User: Which surface does the binder cover on this target, a response regulator from Bacteroidota?

Target sequence: MIKLLWIDDNLDHDLTEKRMALYMEDDIDPHFARDATEAYYRLREDAFDVVIVDLRLPPGPDDMWNEHRDNGVQKYGHVLLSIVKGEMNGHFQHLHATRFGVFTIEAVEENPGLFLPPINLPEANFKMKTHAYYEDAFLDFIRNLNGS

Starting minibinder: MSEEDLEEYKEEKEIARKFLKKHFGSDEALDEFLDRLFEKGEGDPNKIIQTLENLKEKEPELAEDLEEFIEYIKENPKKVKKVIKAHKKYLKEQ

This is the structural model for those sequences.
Amino acid sequence: MIKLLWIDDNLDHDLTEKRMALYMEDDIDPHFARDATEAYYRLREDAFDVVIVDLRLPPGPDDMWNEHRDNGVQKYGHVLLSIVKGEMNGHFQHLHATRFGVFTIEAVEENPGLFLPPINLPEANFKMKTHAYYEDAFLDFIRNLNGS
Amino acid sequence: MSEEDLEEYKEEKEIARKFLKKHFGSDEALDEFLDRLFEKGEGDPNKIIQTLENLKEKEPELAEDLEEFIEYIKENPKKVKKVIKAHKKYLKEQ
């Protein structure tokens, strides 16, 4: 059983077929968060096998993002990953076995910081949404993250 | 797969489409969903019904249309069994 957290603000609008595909899989237990605030607290409070993050994620209502908002930050999925991976010896140590992936419309070239500390994302853990338009490719991405 | 088996499979997919089409962004996305749904059925319409009942609980906005599709399956068990069998033949030939 893969306990999945999928963090994406478009889950209710553009991703219905992928949500239903997840619910049909016997080996996947899907959970969802729609902004960085919700995702942050879910990650603080629970353990997951796989976490998939959209880079262009809204911050949500918590004032922890205020400094980022004032500085014009647009990619709260990136910020969230930086915080979580930067605190793996602290607040997020329960996630040490967790596999993190990025699932986004953006190209890999636009996001070189993902592959540097603290995130250190393996390149195989980055997937453009246009490269997983079909549900089989999306499910393979999740299973490959879990088996990596 | 015989031409008759393929035609029955396509016809049943068109019937399933009338219940669900509006919830999918493309015909291809709906077709992929239906192919996975029939694969999960494994020759048993009751497994398809169980899957749809779970989806109905998880996706309230689709619940009415999913209920109509569930009722179609319950009223047409022999026809749905043919579709599941035809789907298995289709996958073997891919």

Advisor: Mainly one helix, where the target's Met20, Tyr23 and Met24 form a hydrophobic patch bordered by Thr16, Glu17, Arg19 and Glu25. A second patch spans its Tyr134 to Asp136. All structures and binding effects here are computational predictions rather than laboratory measurements.

User: The binder's Glu59 forms a salt bridge with target Arg19 and packs against Tyr23. How does E59W change predicted affinity?

Advisor: Predicted affinity falls, and no reliable pose emerges. Tryptophan is bulky and cannot pair charges with arginine, and either could matter.

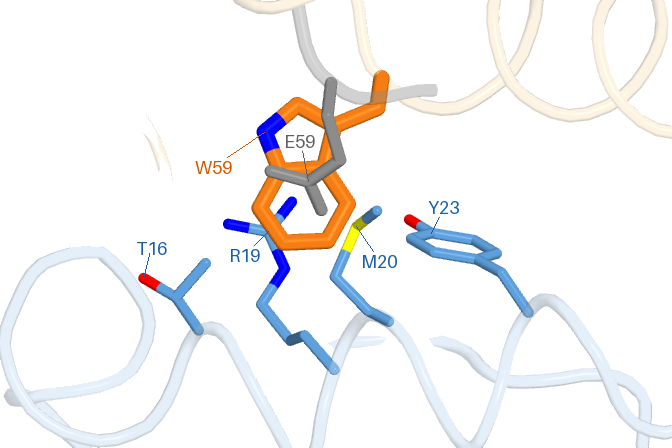
E59W near target Arg19 and Tyr23, with the old side chain gray, the new one orange and target residues blue. In every panel, a dashed line is a polar contact in that particular model; the description keeps to bonds found in a majority of the models.

User: Binder Glu32 touches target Tyr134 and Glu135 and hydrogen-bonds to the backbone of Glu135 and Asp136. Is E32P with E59Y better, worse or the same as the incumbent, the best design so far?

Advisor: Worse, by prediction, with no convincing pose. Proline may disrupt the helix, and tyrosine gives up the salt bridge, but their effects are entangled.

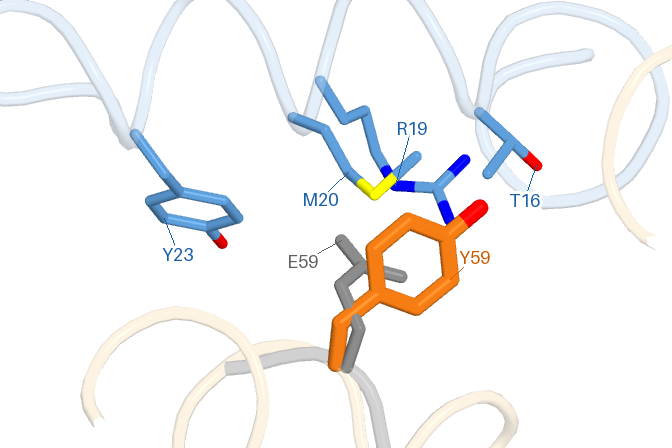
E59Y, laid onto the earlier design's pose, near target Arg19 and Tyr23.

User: Binder Leu62 rests on target Thr16 and Met20. Does L62M make a stronger binder or a weaker one?

Advisor: A stronger one, as modelled, and the new incumbent. Met62 touches only Met20, while the binder's His23 and Phe24 pick up target Thr16 and its Arg36 reaches Ala21. A few other contacts lapse. Flexible methionine may let the surfaces settle together more comfortably.

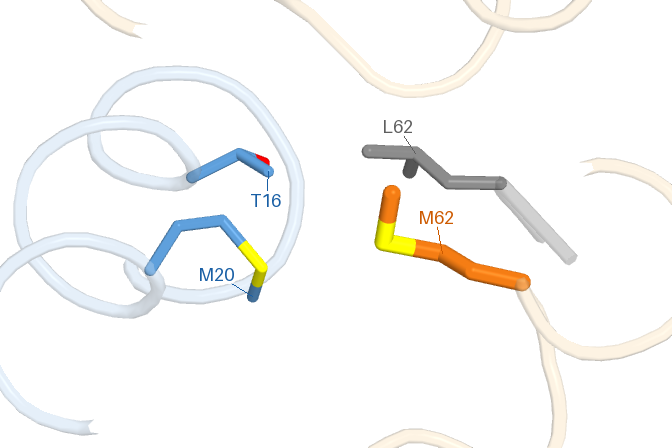
L62M beside target Thr16 and Met20.

User: Binder Phe24 now lies against target Thr16 and Glu17, and Glu59 contacts Arg19, Met20 and Tyr23. What happens to binding with F24I and E59Y?

Advisor: It likely drops sharply, and the pose is uncertain. An aromatic ring and a charge disappear together, so either loss could be responsible.

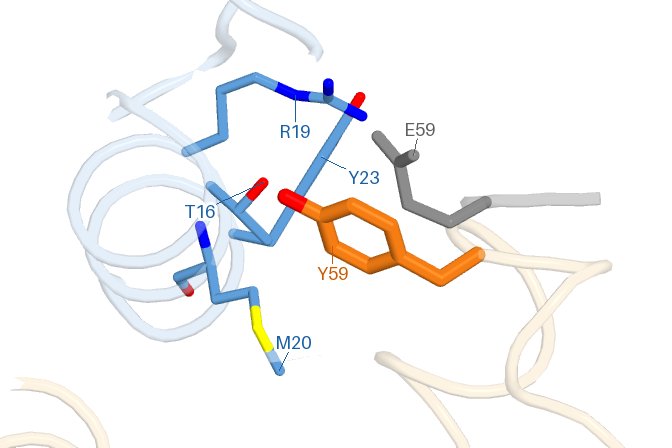
E59Y near target Arg19, Met20 and Tyr23.

User: Binder Lys58 leans on target Tyr23. Would K58G be a step backward?

Advisor: Yes, predicted binding worsens. Gly58 hydrogen-bonds to Tyr23 through its backbone, and contacts shift elsewhere. Glycine offers no side chain to cover the ring and may loosen the helix.

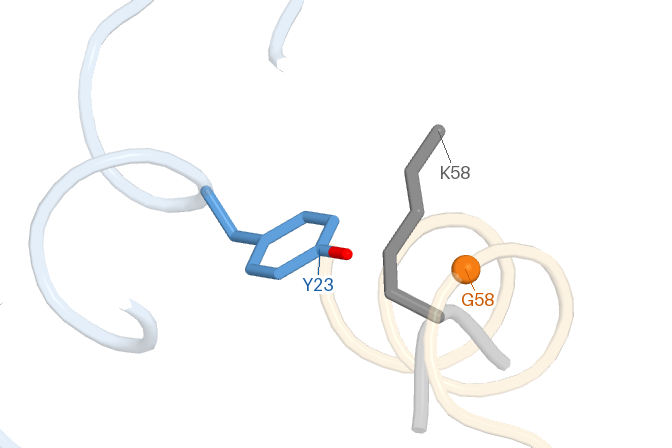
K58G beside target Tyr23.

User: Binder Phe33 sits on target Met20 and Met24. True or false: F33Y with E59Q, which replaces Arg19's partner, would cost binding.

Advisor: True, the predicted loss is large, with no dependable pose. A hydroxyl may sit poorly among methionines, and glutamine lacks glutamate's charge. Neither effect is isolated.

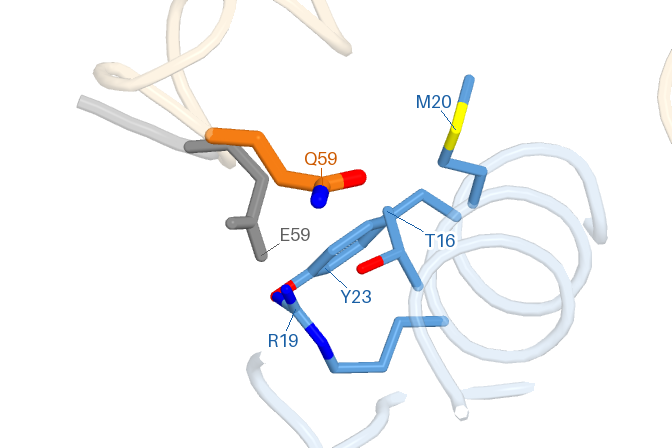
E59Q near target Arg19, Met20 and Tyr23.

User: Binder Thr51 touches target Met24, and Lys58 touches Tyr23. Describe the change in predicted affinity from T51L with K58I.

Advisor: It falls steeply. Leu51 only grazes Met24, while Ile58 still meets Tyr23. Leucine's shape may fit poorly, or isoleucine may be a poor stand-in for lysine's long chain.

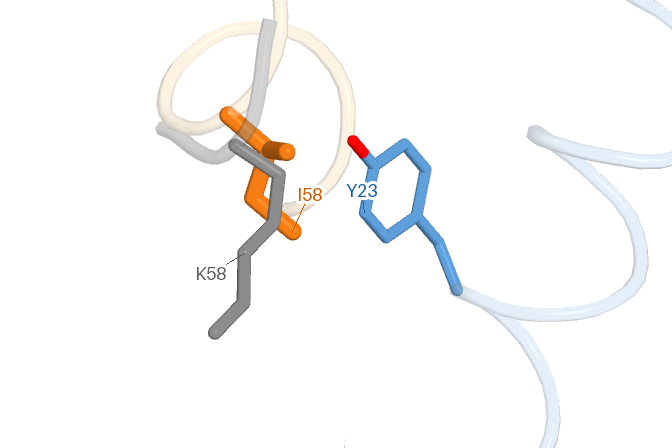
K58I beside target Tyr23.

User: Is E59Y alone, replacing the binder's partner for target Arg19, Met20 and Tyr23, better, worse or the same?

Advisor: Far worse in the predictions, with no trustworthy pose. Tyrosine therefore does harm without a second substitution. Together with tryptophan, this suggests that a large neutral ring cannot replace the acid.

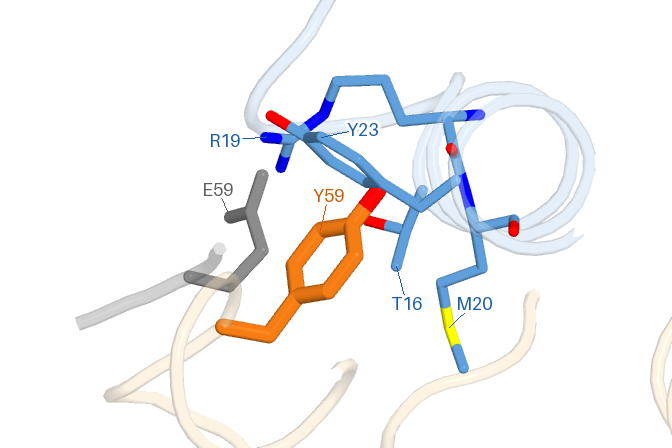
E59Y near target Thr16, Arg19, Met20 and Tyr23.

User: Back to binder Phe24, on target Thr16 and Glu17. Is the F24H design stronger or weaker?

Advisor: Much weaker, as computed. His24 just brushes Glu17, and although some contacts form elsewhere, binder Lys40 loses its salt bridge to target Glu25. The smaller, polar ring probably fills the space less well.

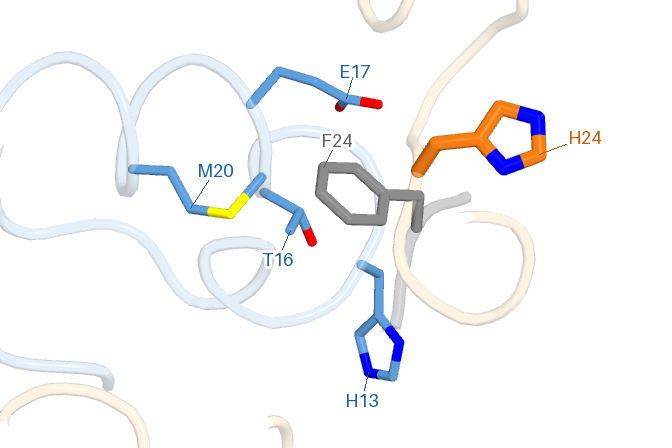
F24H near target His13, Thr16, Glu17 and Met20.

User: Besides bridging to target Arg19, binder Glu59 packs on Met20 and hydrogen-bonds to Tyr23. What happens with E59D?

Advisor: Binding likely goes up, and this becomes the incumbent. Asp59 keeps Arg19 and Met20 but lets go of Tyr23. The charge seems to be what matters, and a shorter chain may hold it in place with less freedom to lose.

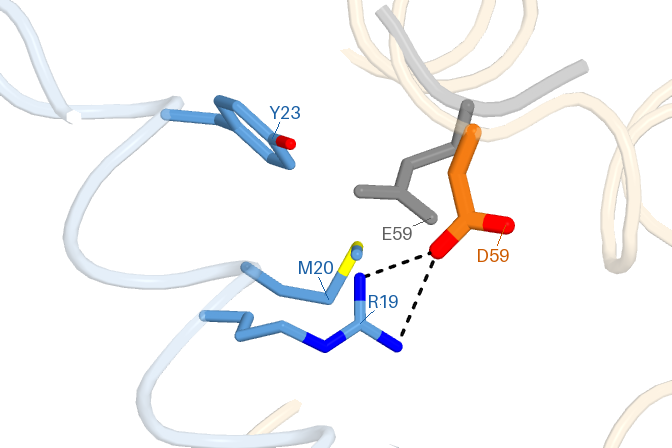
E59D near target Arg19, Met20 and Tyr23.

User: Would F24L, again at the binder position covering target Thr16 and Glu17, be a step backward?

Advisor: Yes, predicted binding worsens greatly, and no clear pose remains. Leucine is hydrophobic and histidine aromatic, yet neither suffices, which suggests a need for phenylalanine's broad, flat, nonpolar ring.

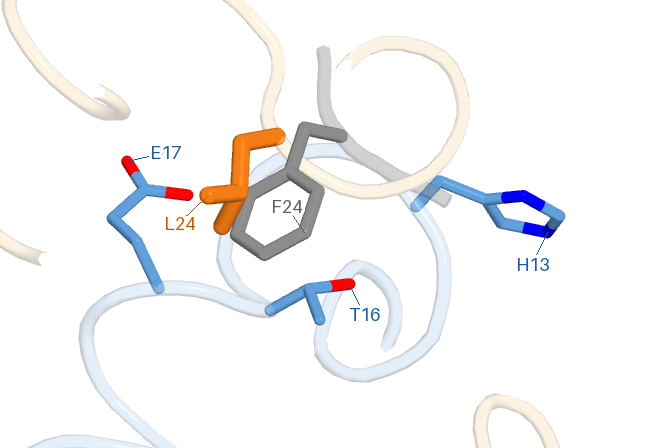
F24L near target His13, Thr16 and Glu17.

User: Binder Leu66 has no consistent target contact. True or false: L66F would cost binding.

Advisor: False, predicted binding is roughly retained, and the incumbent stays. Phe66 reaches target Met20, and binder Met62 picks up Thr16, but added contact evidently need not bring a gain.

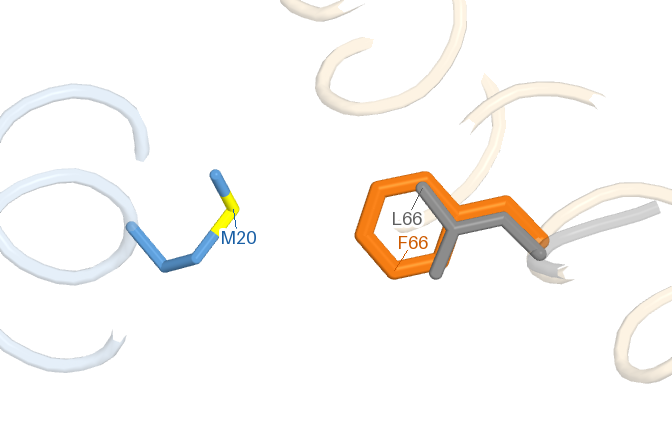
L66F beside target Met20.

User: Binder Leu37 packs against target Met24. How does L37I affect predicted affinity?

Advisor: It holds about steady, so Leu37 is kept. Ile37 also meets Met24, suggesting that either aliphatic shape serves.

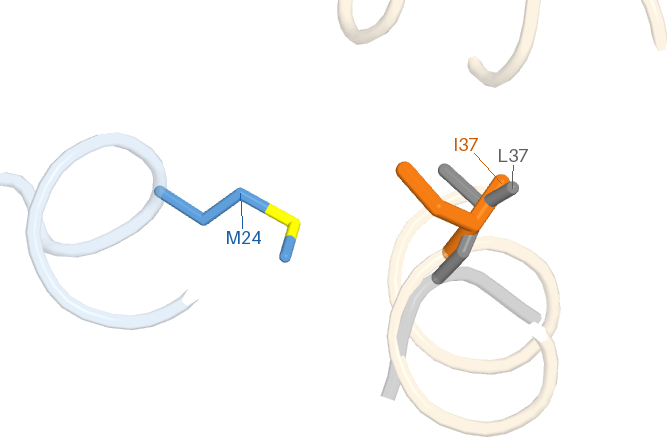
L37I beside target Met24.

User: Binder Phe38 makes no lasting target contact, while Thr51 touches target Met24. Is F38I with T51I better, worse or the same?

Advisor: Better, by prediction, and both enter the incumbent. Ile51 packs on Met24, and Ile38 stays off the interface. Isoleucine keeps threonine's branching near the backbone, unlike leucine, while offering methionine a nonpolar surface. Ile38 might instead help the binder's own packing, so neither earns sole credit.

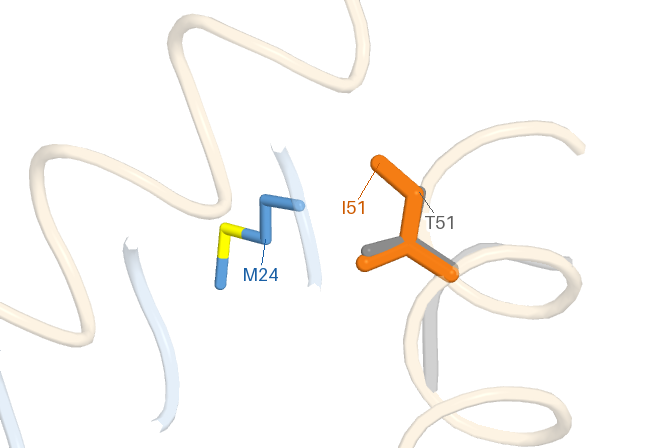
T51I beside target Met24.

User: Binder Ala29 sits against target Glu17. Does A29E give a stronger binder or a weaker one?

Advisor: A weaker one, as modelled. Glu29 still touches Glu17, bringing two negative charges together, and binder Phe24 loses a backbone hydrogen bond to target His13. Repulsion is the likely cause.

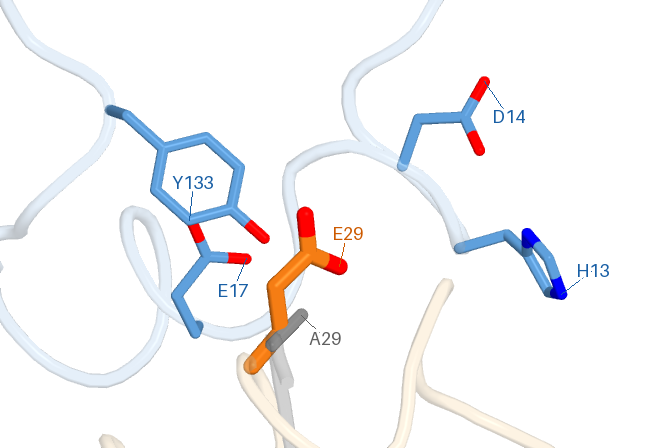
A29E near target His13, Asp14 and Glu17.

User: Binder Phe33 covers target Met20 and Met24, and Leu37 also touches Met24. What happens with F33M and L37Y?

Advisor: Binding likely goes far down, with no settled pose. Removing one ring and adding a larger polar one nearby may spoil the fit around Met24, though either substitution could dominate.

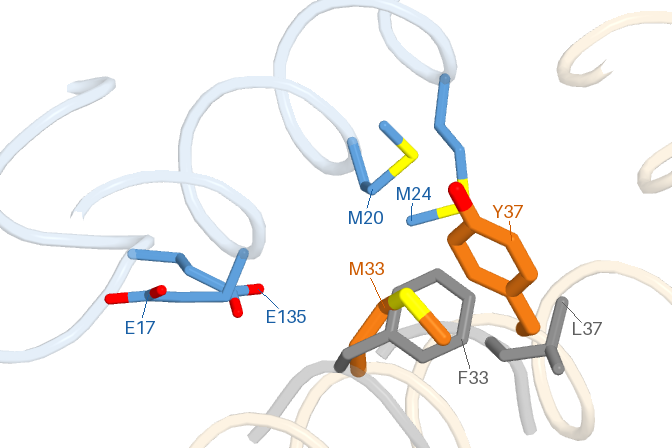
F33M and L37Y near target Glu17, Met20, Met24 and Glu135.

User: Binder Phe24 contacts target His13, Thr16 and Glu17, while Leu55 lies on Met20 and Tyr23. Would F24V with L55N be a step backward?

Advisor: Yes, a large one in the predictions, leaving the pose unresolved. Valine lacks the ring, and asparagine puts a polar group on a greasy patch. Both plausibly contribute.

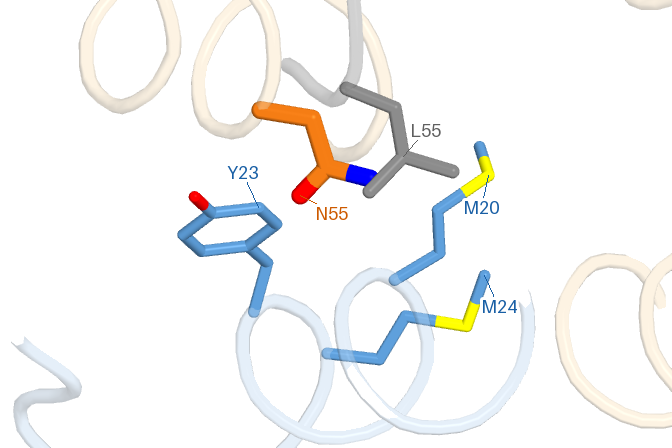
L55N near target Met20, Tyr23 and Met24.

User: Binder Lys22 skims target His13, and Leu55 lies on Met20 and Tyr23. True or false: K22R with L55P would cost binding.

Advisor: True, much of the predicted binding is lost. Arg22 and Pro55 keep those same contacts, so the contacts explain little. Proline may strain its helix, but that is not tested separately.

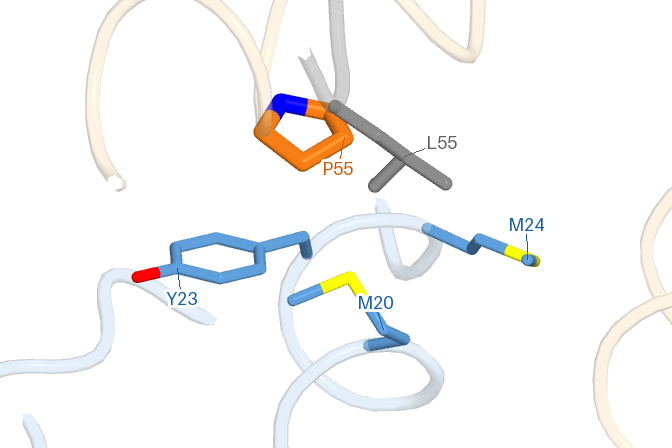
L55P near target Met20, Tyr23 and Met24.

User: Which design is best overall?

Advisor: The one carrying F38I, T51I, E59D and L62M. It has a confidently modelled interface and is predicted to bind far better than the start.

Final sequence: MSEEDLEEYKEEKEIARKFLKKHFGSDEALDEFLDRLIEKGEGDPNKIIQILENLKEKDPEMAEDLEEFIEYIKENPKKVKKVIKAHKKYLKEQ

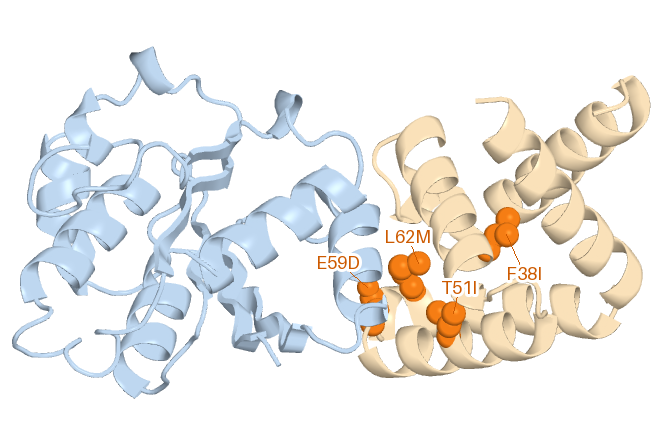
The final complex, with the target pale blue, the binder pale orange and side chains that differ from the start as orange spheres.

User: What does this target want from a binder?

Advisor: The predictions favor nonpolar cover for the target's Met20, Tyr23 and Met24, supplied by the binder's Phe33, Leu37 or Ile37, Ile51, Leu55 and Met62, with Lys58 lying along the tyrosine. The evidence at binder positions 33, 51 and 55 comes only from paired substitutions.

Around that patch, they favor binder Phe24 over target Thr16 and Glu17, a small neutral residue like Ala29 beside Glu17, and an acid at binder position 59, preferably aspartate, facing Arg19. The binder's Arg36 and Lys40 pair with target Glu25, and Arg36 also with Asp136, though neither basic residue is varied.

They argue against replacing the binder's Phe24, putting aromatic rings at its position 59 or glycine at 58, and placing an acid beside target Glu17. More tentatively, they also disfavor helical prolines and polar groups on the methionine patch.